Substitutions in a minibinder against a Pseudomonas immunity protein

The surface this binder covers combines a methionine-bearing helical stretch, acidic loops and a patch of aromatic and basic side chains. It belongs to immunity protein 10 of a Pseudomonas polymorphic toxin system, and the binder is a largely helical minibinder of 94 residues. All structures and outcomes here are model predictions, untested by experiment.

Target sequence: MDSVKILIIKNGKRQSAELLCDSENLSITFVMADGYRNSYFGDDFYKCLGHVREDHRDVTFLCKGAKINVHPSTMSSQMSLGVKAYELTLGKQAFRSDLVSIFDYEENNLTNEPEVQEEFFMRWVESDISDE

Starting binder sequence: RLREFHEPEIDPDASLEDNLIALPGYELSEEQIEALREVFSPEEIAEVFEEAIAKQRRLIEGPKNPQDPEHRARIRRRARENIAALQEYLARFQ

Predicted complex (target, then binder):
């Protein structure tokens, strides 16, 4: 069980929240300062974080895992349980410099709808690489 | 039309795990395998893959008092598939 702290915005207030990551059962327990606590299950931690966000659409999650263009590779799911992911750009291949932790701070292009992230990923997969 | 992506250069200053998970995500190419073997020792490579496999085995074992049997079955199935893939990848380095 690993604990990660992230920043969120709830009711217009920036605050710290805790994510308890269970690598034996693939779950994230979302904990807020007011005593809220609930667990979310998924096929990797990226998916778990997606379920947290789906259940808390009124919260802004200030992390890379909430960014529209962030998606793990297959190898990341197998080796890091989805903690490492690519920050993708349409029409460009992914580079190692585009690799981020889903828990890294981010404040732009966020969504609480994982299907928006999957739609972006599919568009990226289908896009032509700028190599003429 | 989907195309294979150019392989990123191996970064000798990054960990082997970070080099592996940064790959484009379809499959390891022979070029990627040879590049990694030039930078990392056989012992380092084996350790990283064995630890990844151990993580997947812990998912198969799971908690003492499992709660959602459908989730447990899905995770076990996925973990077994991941172990097979990781073992195949490791064999290509050997």
């Amino acid at each position: 069980m690993d604990s990660v702290k992230i920043l969120i915005i709830k009711n217009g207030k920036r605050q710290s929240a805790e994510l308890l990551c269970d690598s034996e059962n693939l779950s994230i327990t979302f904990v807020m300062a007011d005593g809220y606590r609930n667990s979310y299950f998924g096929d990797d931690f990226y998916k778990c974080l997606g379920h947290v966000r789906e259940d808390h659409r009124d919260v802004t999650f200030l992390c890379k895992g909430a960014k529209i263009n962030v998606h793990p590779s297959t190898m990341s799911s197998q080796m890091s349980l989805g903690v490492k992911a690519y920050e993708l750009t349409l029409g460009k291949q992914a580079f190692r410099s585009d690799l981020v932790s889903i828990f890294d701070y981010e404040e732009n292009n966020l969504t609480n709808e994982p299907e928006v992230q999957e739609e972006f990923f599919m568009r990226w997969v289908e896009s032509d690489i700028s190599d003429e | 039309r989907l195309r294979e992506f150019h392989e990123p250069e191996i970064d000798p200053d990054a960990s082997l795990e970070d080099n592996l998970i940064a790959l484009p995500g379809y499959e390891l190419s022979e070029e990627q395998i040879e590049a990694l073997r030039e930078v990392f020792s056989p012992e380092e490579i084996a350790e990283v893959f064995e630890e990844a496999i151990a993580k997947q085995r812990r998912l198969i074992e799971g908690p003492k008092n499992p709660q959602d049997p459908e989730h447990r079955a899905r995770i076990r199935r996925r973990a077994r598939e991941n172990i097979a893939a990781l073992q195949e990848y490791l064999a290509r380095f050997q």

Each mutant is made from, and compared with, the baseline, meaning the best design so far. Substitutions are always in the binder.

1. Binder R1 grazes target D128, L59 in helix 3 rests on target E24 and L26, and R72 in helix 4 hydrogen-bonds to target N25. True or false: R1V/L59K/R72A strengthens binding? False; predicted binding is far weaker, and the mutant is dropped. It has no reliable modelled position on the target. A charge beside hydrophobic L26 or removal of the N25 bond could be responsible, but the three substitutions cannot be separated.

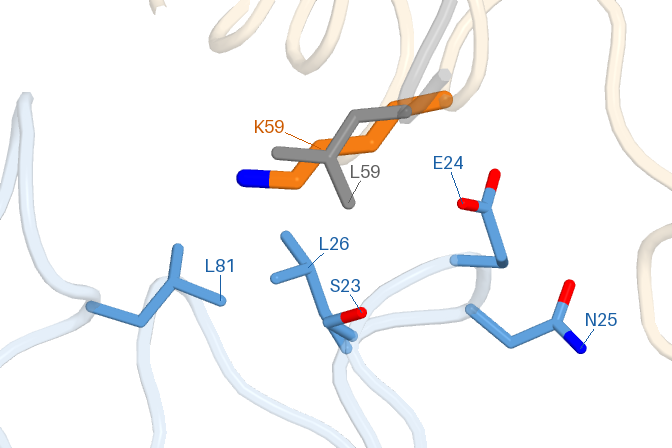
L59K is shown with the old side chain gray, the new one orange, and target S23, E24, N25, L26 and L81 blue. These views use one predicted model apiece and draw its polar contacts as dashes; the discussion ignores those that don't recur across predictions.

2. Binder D68 sits in a loop and has no lasting contact with the target. Does D68N make the association less stable? Yes, the modelled association is less stable, so aspartate stays. The asparagine lies against target F41, and binder H71 gains contacts with target L26 and G42, but binder R72 loses its hydrogen bond to target N25. The local rearrangement may cost more than it brings.

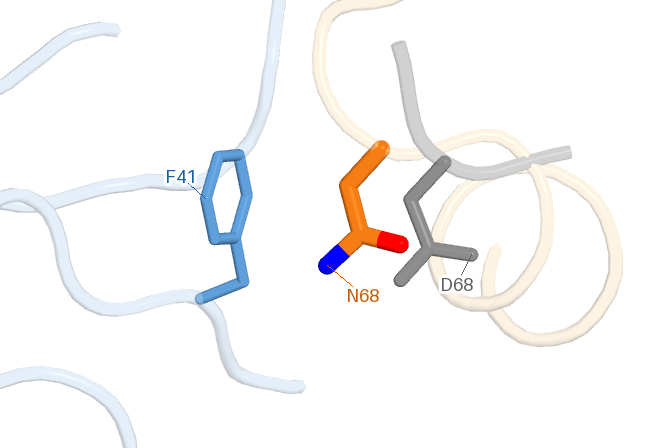
D68N is shown beside target F41.

3. Binder Q56, in helix 3, hydrogen-bonds to the backbone of target Q78. Does Q56N give the target a stronger partner than the baseline? No, the prediction is a weaker one, and glutamine is retained. Asparagine makes the same bond, and binder H71 gains contact with target G42, so the contacts do not explain the loss. Perhaps the shorter side chain reaches its partner with poorer geometry.

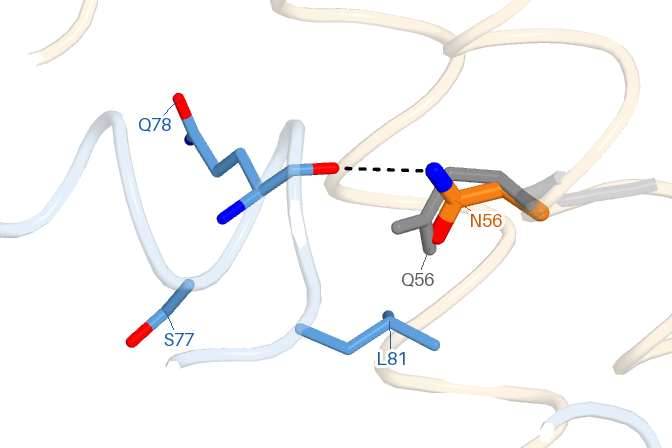
Q56N appears with target S77, Q78 and L81.

4. Binder F5, in the N-terminal loop, leans on target W124. Is F5H a favourable change for binding? No, it is computed to be unfavourable and is set aside. Histidine only brushes target D131, although binder H6 now meets target F95. The more polar ring is probably a poorer partner for tryptophan's broad hydrophobic face.

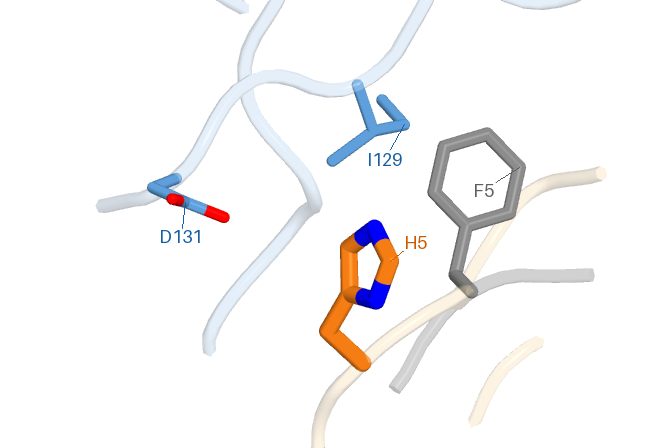
F5H is shown near target I129 and D131, with the old binder overlaid on the new pose.

5. Binder L23, a loop residue, hydrogen-bonds through its backbone to target Y86. If the L23W mutant were made, would it lose grip on the target? Yes, its grip is expected to loosen, so the baseline stands. The backbone bond survives and binder P24 gains contact with Y86, but binder F5 leaves target W124. The bulky indole finds no steady packing of its own and may displace the neighbouring loop.

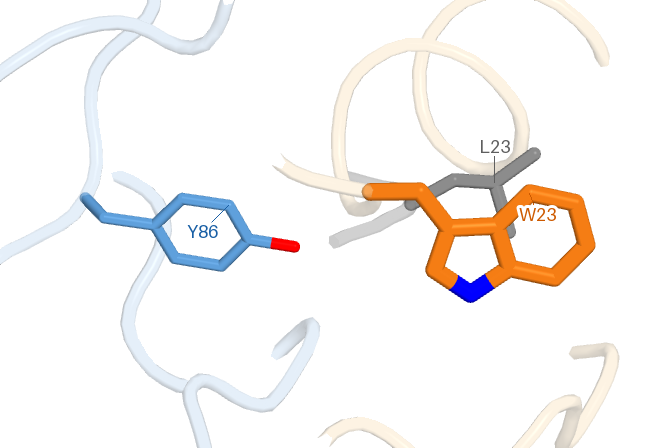
L23W is drawn next to target Y86.

6. Binder F49, in helix 3, presses against target M79. Does F49L impair binding? Yes, predicted binding is impaired, and phenylalanine stays. Leucine makes no lasting target contact, and the hydrogen bonds from binder L23 to target Y86 and from binder R72 to target N25 disappear. Leucine is hydrophobic too, but apparently lacks the reach of the ring, which is also a natural partner for methionine's sulfur.

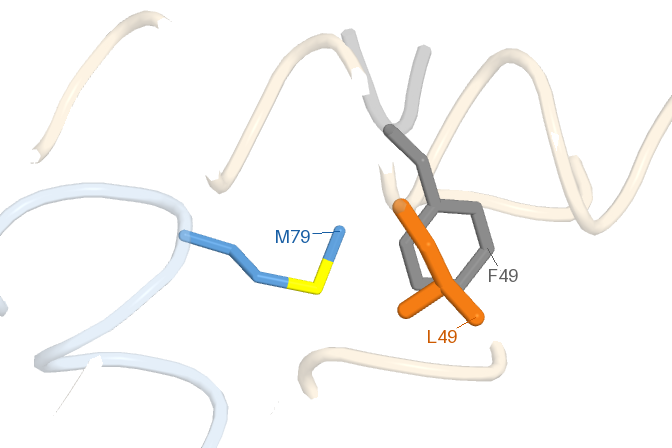
F49L is shown with target M79.

7. Binder L2, in the N-terminal loop, only skims target V125. True or false: L2R strengthens binding? False; modelled binding gets weaker, and the substitution is not kept. Arginine hydrogen-bonds to the backbone of target E126 and lies against E126 and S127, while binder L23 loses its backbone bond to target Y86. Contacts made by a presumably mobile chain end may be worth too little to offset that disturbance.

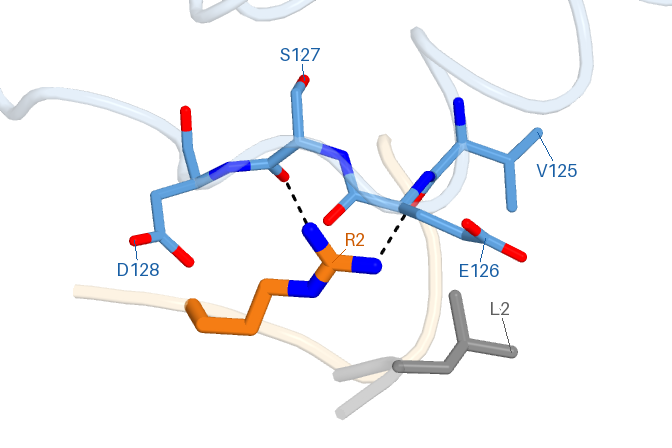
L2R appears with target V125, E126, S127 and D128, with the old binder overlaid on the new pose.

8. Binder L2 skims target V125, L59 rests on target E24 and L26, and R78 in helix 4 lies against target D43 and bonds to its backbone. Does L2M/L59D/R78H make the association less stable? Yes, far less stable in the prediction, and the mutant is discarded. No dependable bound arrangement emerges. Aspartate plausibly repels E24 and suits L26 poorly, while histidine may fall short of D43, but no single substitution can be blamed.

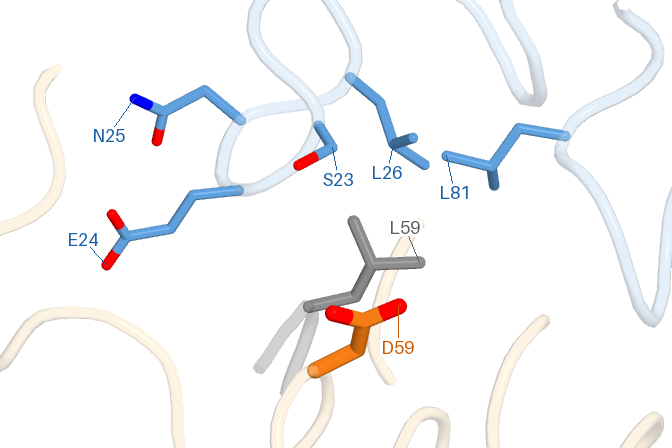
L59D is shown among target S23, E24, N25, L26 and L81.

9. Among the binder's loop residues, E4 and N65 have no lasting target contact, while L28 sits against target M75. Does E4R/L28I/N65D give the target a stronger partner? Yes, a stronger predicted partner, which becomes the baseline. R4 pairs backbone to backbone with target A94 and lies on target W124 and V125, I28 only grazes M75, and D65 stays free. Binder R3 gains a backbone bond to target Q93, and binder F5 meets target S73 and Y86. Binder D11 loses its salt bridge to target R96, and binder I21 and L23 lose backbone bonds. A better-seated N-terminal loop may explain the gain, though no substitution is tested alone.

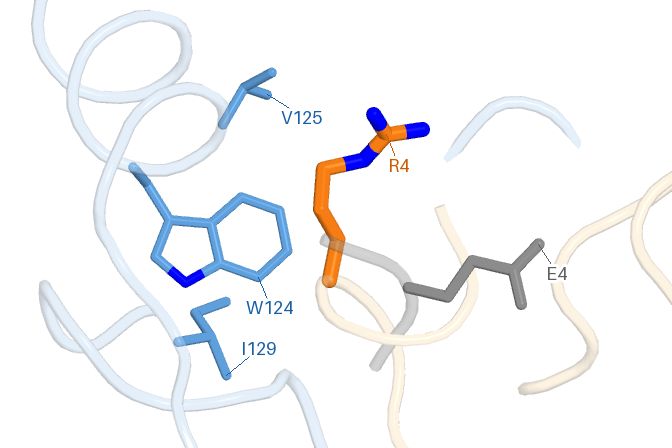
E4R is shown with target W124, V125 and I129, with the old binder overlaid on the new pose.

10. Binder Y89, in helix 4, touches target M75 and Q78 and hydrogen-bonds to the latter. Is Y89L a favourable change for binding? No, it is predicted to be strongly unfavourable, so tyrosine remains. Leucine scarcely reaches M75, and binder N82 also loses its bond to Q78, as do binder N19 to target R96 and binder R72 to target E24. The site seems to reward a long aromatic side chain with a polar tip.

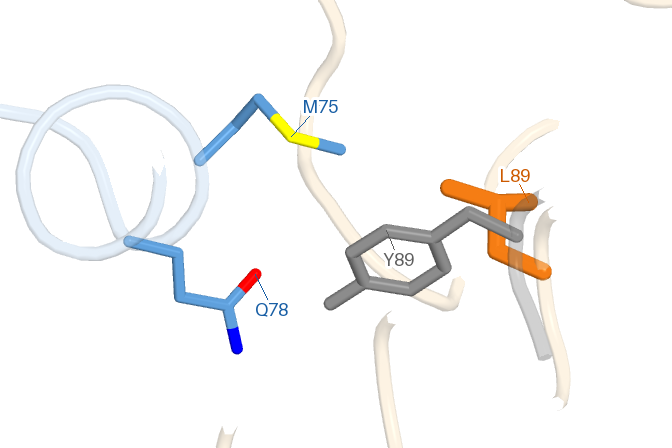
Y89L appears beside target M75 and Q78.

11. Binder H71, in helix 4, bonds to the backbone of target N25 and rests on target F41. Would the H71E mutant lose grip on the target? Yes, its computed grip loosens, and histidine is kept. Glutamate still touches F41, but the N25 bond goes, along with contacts made by binder D11, K55 and P63. A carboxylate cannot donate a hydrogen bond as histidine can, and it may be unwelcome near this acidic surface.

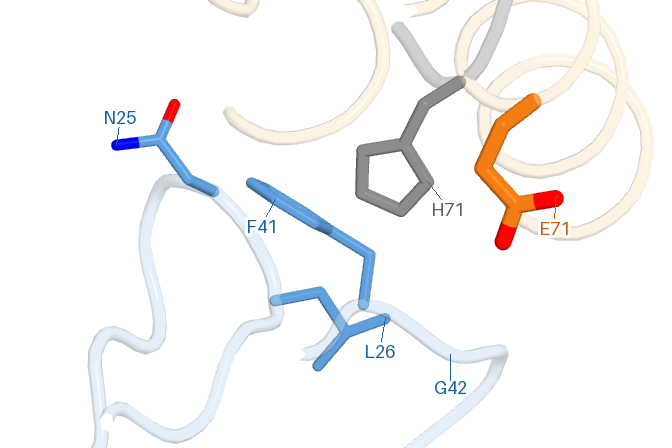
H71E is drawn with target N25, L26, F41 and G42.

12. Binder L2 now brushes target Q93, loop residue I21 nestles among target S76, M79, K84 and L99, and A52 in helix 3 touches M79. Does L2N/I21W/A52L impair binding? Yes, modelled binding is impaired, and none of the three is carried forward. W21 meets target M75, M79, S80 and K84, while N2 and L52 make no lasting contact. Binder Y26 gains contact with M79, but binder L20 and K55 lose theirs. Crowding around that methionine is a possible cause, with each substitution's share unknown.

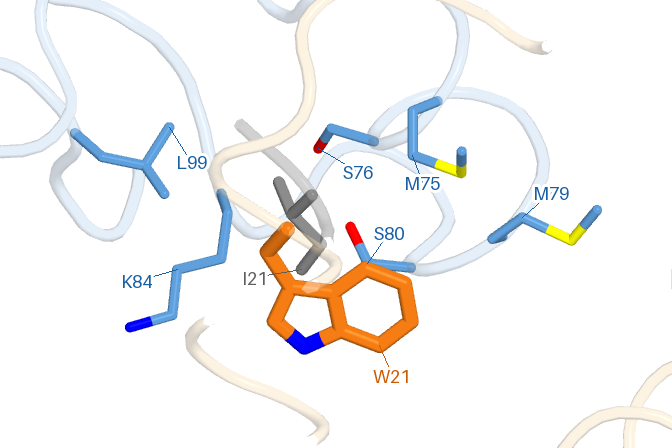
I21W is shown among target M75, S76, M79, S80, K84 and L99.

13. Binder L20, in helix 1, and A52 both touch target M79, while binder loop residue A22 meets target R96 and bonds through its backbone to target Y86. True or false: L20S/A22S/A52L strengthens binding? False; predicted binding is much weaker, leaving the baseline unchanged. S22 keeps alanine's contacts and L52 still meets M79, but S20 merely grazes target M75, and binder K55 loses its bond to the M79 backbone. Trading leucine for a small polar residue at a hydrophobic site is a plausible cause, although the other substitutions may contribute.

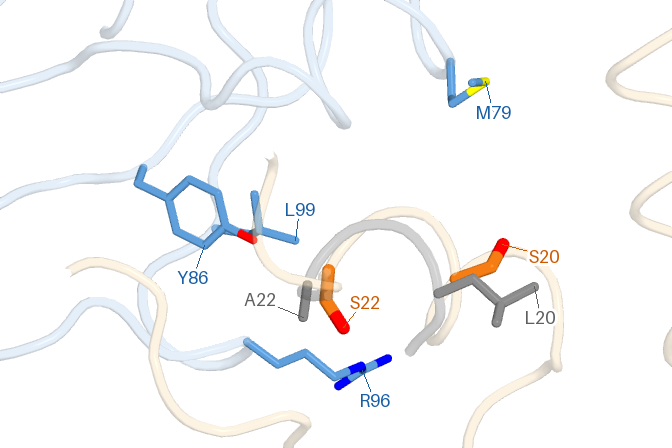
A22S and L20S appear with target M79, Y86, R96 and L99.

14. Binder L90, in helix 4, makes no lasting contact with the target. Does L90Q make the association less stable? No, the modelled association becomes more stable, and this mutant is the new baseline. Glutamine does not engage the target either. Binder L86 and Y89 gain contact with target M79, and binder A14 with target R96, while hydrogen bonds from binder A22, R72 and Y89 are lost. The effect seems indirect, perhaps a shift in how helix 4 settles, and the contacts do not clearly explain it.

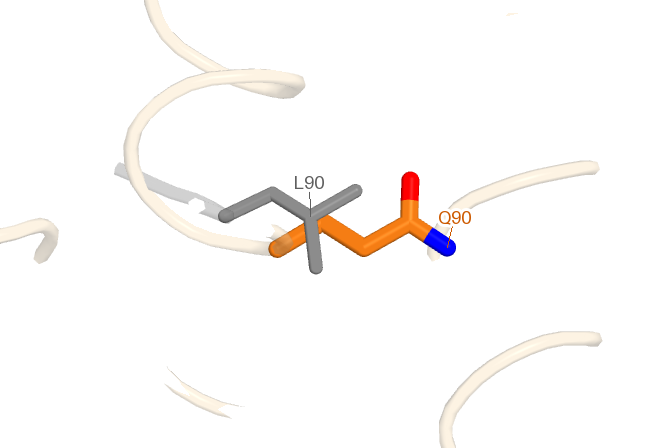
L90Q is shown with no target residue near enough to draw.

15. Binder N82, in helix 4, lies against target Q78 and hydrogen-bonds to it. Does N82L give the target a stronger partner? No, a far weaker one is predicted, so asparagine stays. Leucine touches Q78 without bonding to it. Binder A22 regains its bond to target Y86, but binder D11 and A14 no longer rest on target R96, and binder D18 loses its salt bridge to target K84. Covering glutamine's amide without offering a polar partner is probably costly.

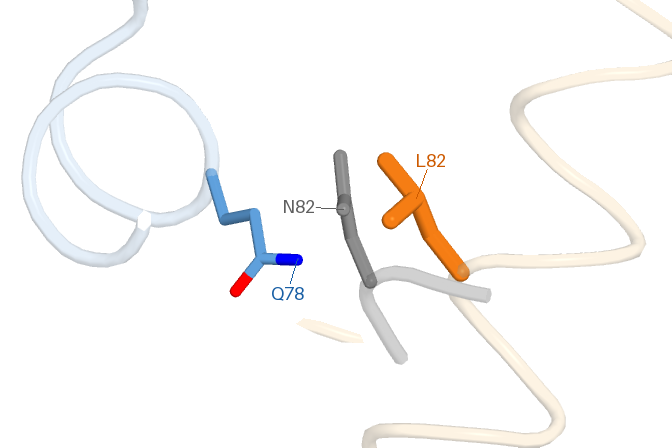
N82L is drawn beside target Q78.

16. In this baseline, binder loop residue D11 lies against target R96 and again forms a salt bridge with it. Is D11L a favourable change for binding? It is about neutral in the prediction and is not adopted. Leucine still rests on R96, while binder Y89 shifts from target M79 to Q78 and binder L86 leaves M79. Packing along arginine's aliphatic stem may be worth about as much as this salt bridge.

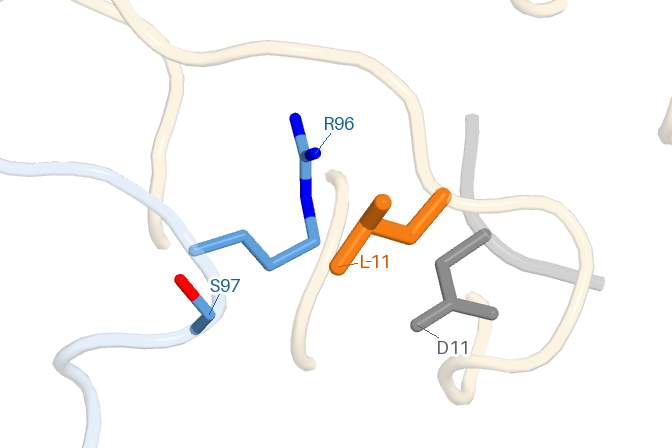
D11L appears with target R96 and S97.

17. Binder L23 now has no lasting target contact from its place in the loop. Would the L23P mutant lose grip on the target? No, its grip is expected to tighten, and it becomes the baseline. Proline fits against target Y86, A94 and R96. The backbones of binder P8 and N19 bond to R96, and that of binder H6 to target Q93, while binder R4 gives up its contacts with target A94, W124 and V125. The compact, rigid ring may hold the loop in a matching shape, which the bulk of tryptophan did not achieve.

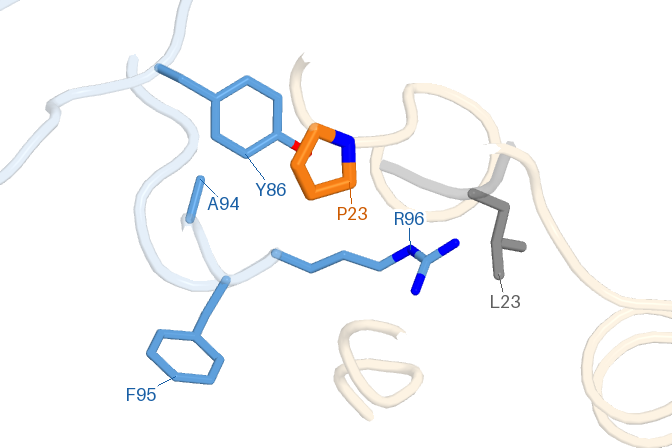
L23P is shown with target Y86, A94, F95 and R96, with the old binder overlaid on the new pose.

18. Binder K55, in helix 3, hydrogen-bonds to the backbone of target M79. Does K55W impair binding? Yes, predicted binding is severely impaired, and lysine is retained. Tryptophan lies on target S80 and L81 but does not make that bond. Binder E9 and N19 lose contacts with target R96, and binder R72 its bond to target N25. Lysine's flexible, charged tip probably suits a backbone carbonyl near the end of the target helix better than a rigid ring does.

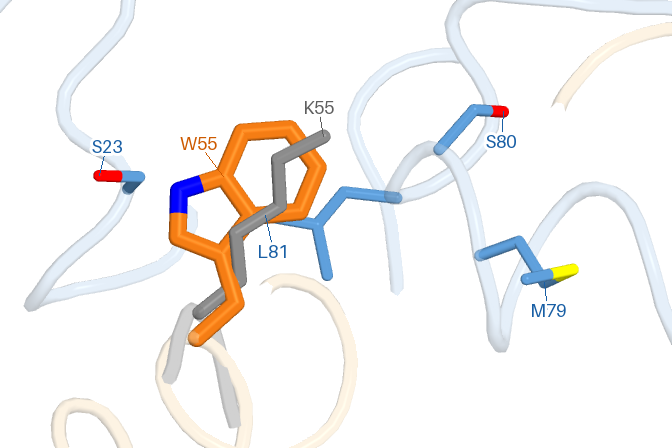
K55W is drawn with target S23, M79, S80 and L81.

The best design overall is mutant 17, which carries E4R/L23P/L28I/N65D/L90Q. It is predicted to bind far better than the starting design, and its interface is modelled with confidence.

Final binder sequence: RLRRFHEPEIDPDASLEDNLIAPPGYEISEEQIEALREVFSPEEIAEVFEEAIAKQRRLIEGPKDPQDPEHRARIRRRARENIAALQEYQARFQ

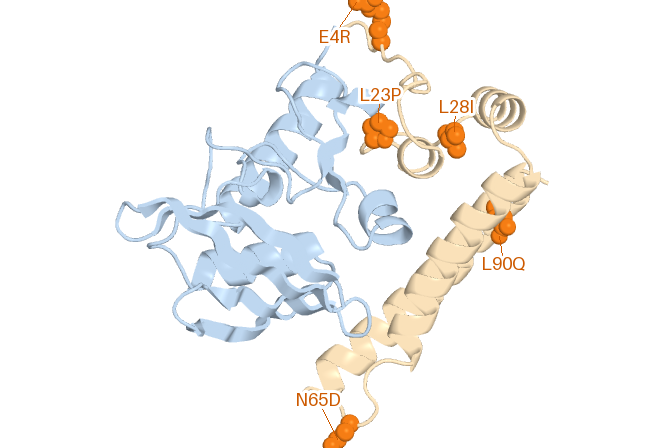
The final complex has the target in pale blue and the binder in pale orange, with side chains that differ from the start as orange spheres.

What does this target want from a binder? The predictions favour a fitted hydrophobic cover over target M75 and M79, supplied by binder L20, I21, A52 and Y89. Phenylalanine is preferred to leucine at binder position 49, although its contact does not persist in the final model. Polar partners surround this cover: binder K55 and Q56 bond to the backbones of target M79 and Q78, and binder N82 bonds to Q78. The largest predicted losses from single substitutions come at binder K55, N82 and Y89.

Along target E24, N25, L26, F41 and D43, the predictions favour keeping binder H71 and, on less direct evidence, hydrophobic L59 and the arginines of helix 4. Against target Y86, A94 and R96, they favour proline at binder position 23, supported by backbone hydrogen bonds nearby, while position 11 accepts either aspartate or leucine. Glutamine at binder position 90 appears to help indirectly, and E4R/L28I/N65D is supported only as a group.

The predictions argue against replacing the polar partners of target Q78 and M79 with hydrophobic residues, shrinking the aromatics near the methionines, or placing an acid at binder position 71. Charge at binder position 59 and extra bulk at 21 and 52 also look risky, though they appear only in combined mutants.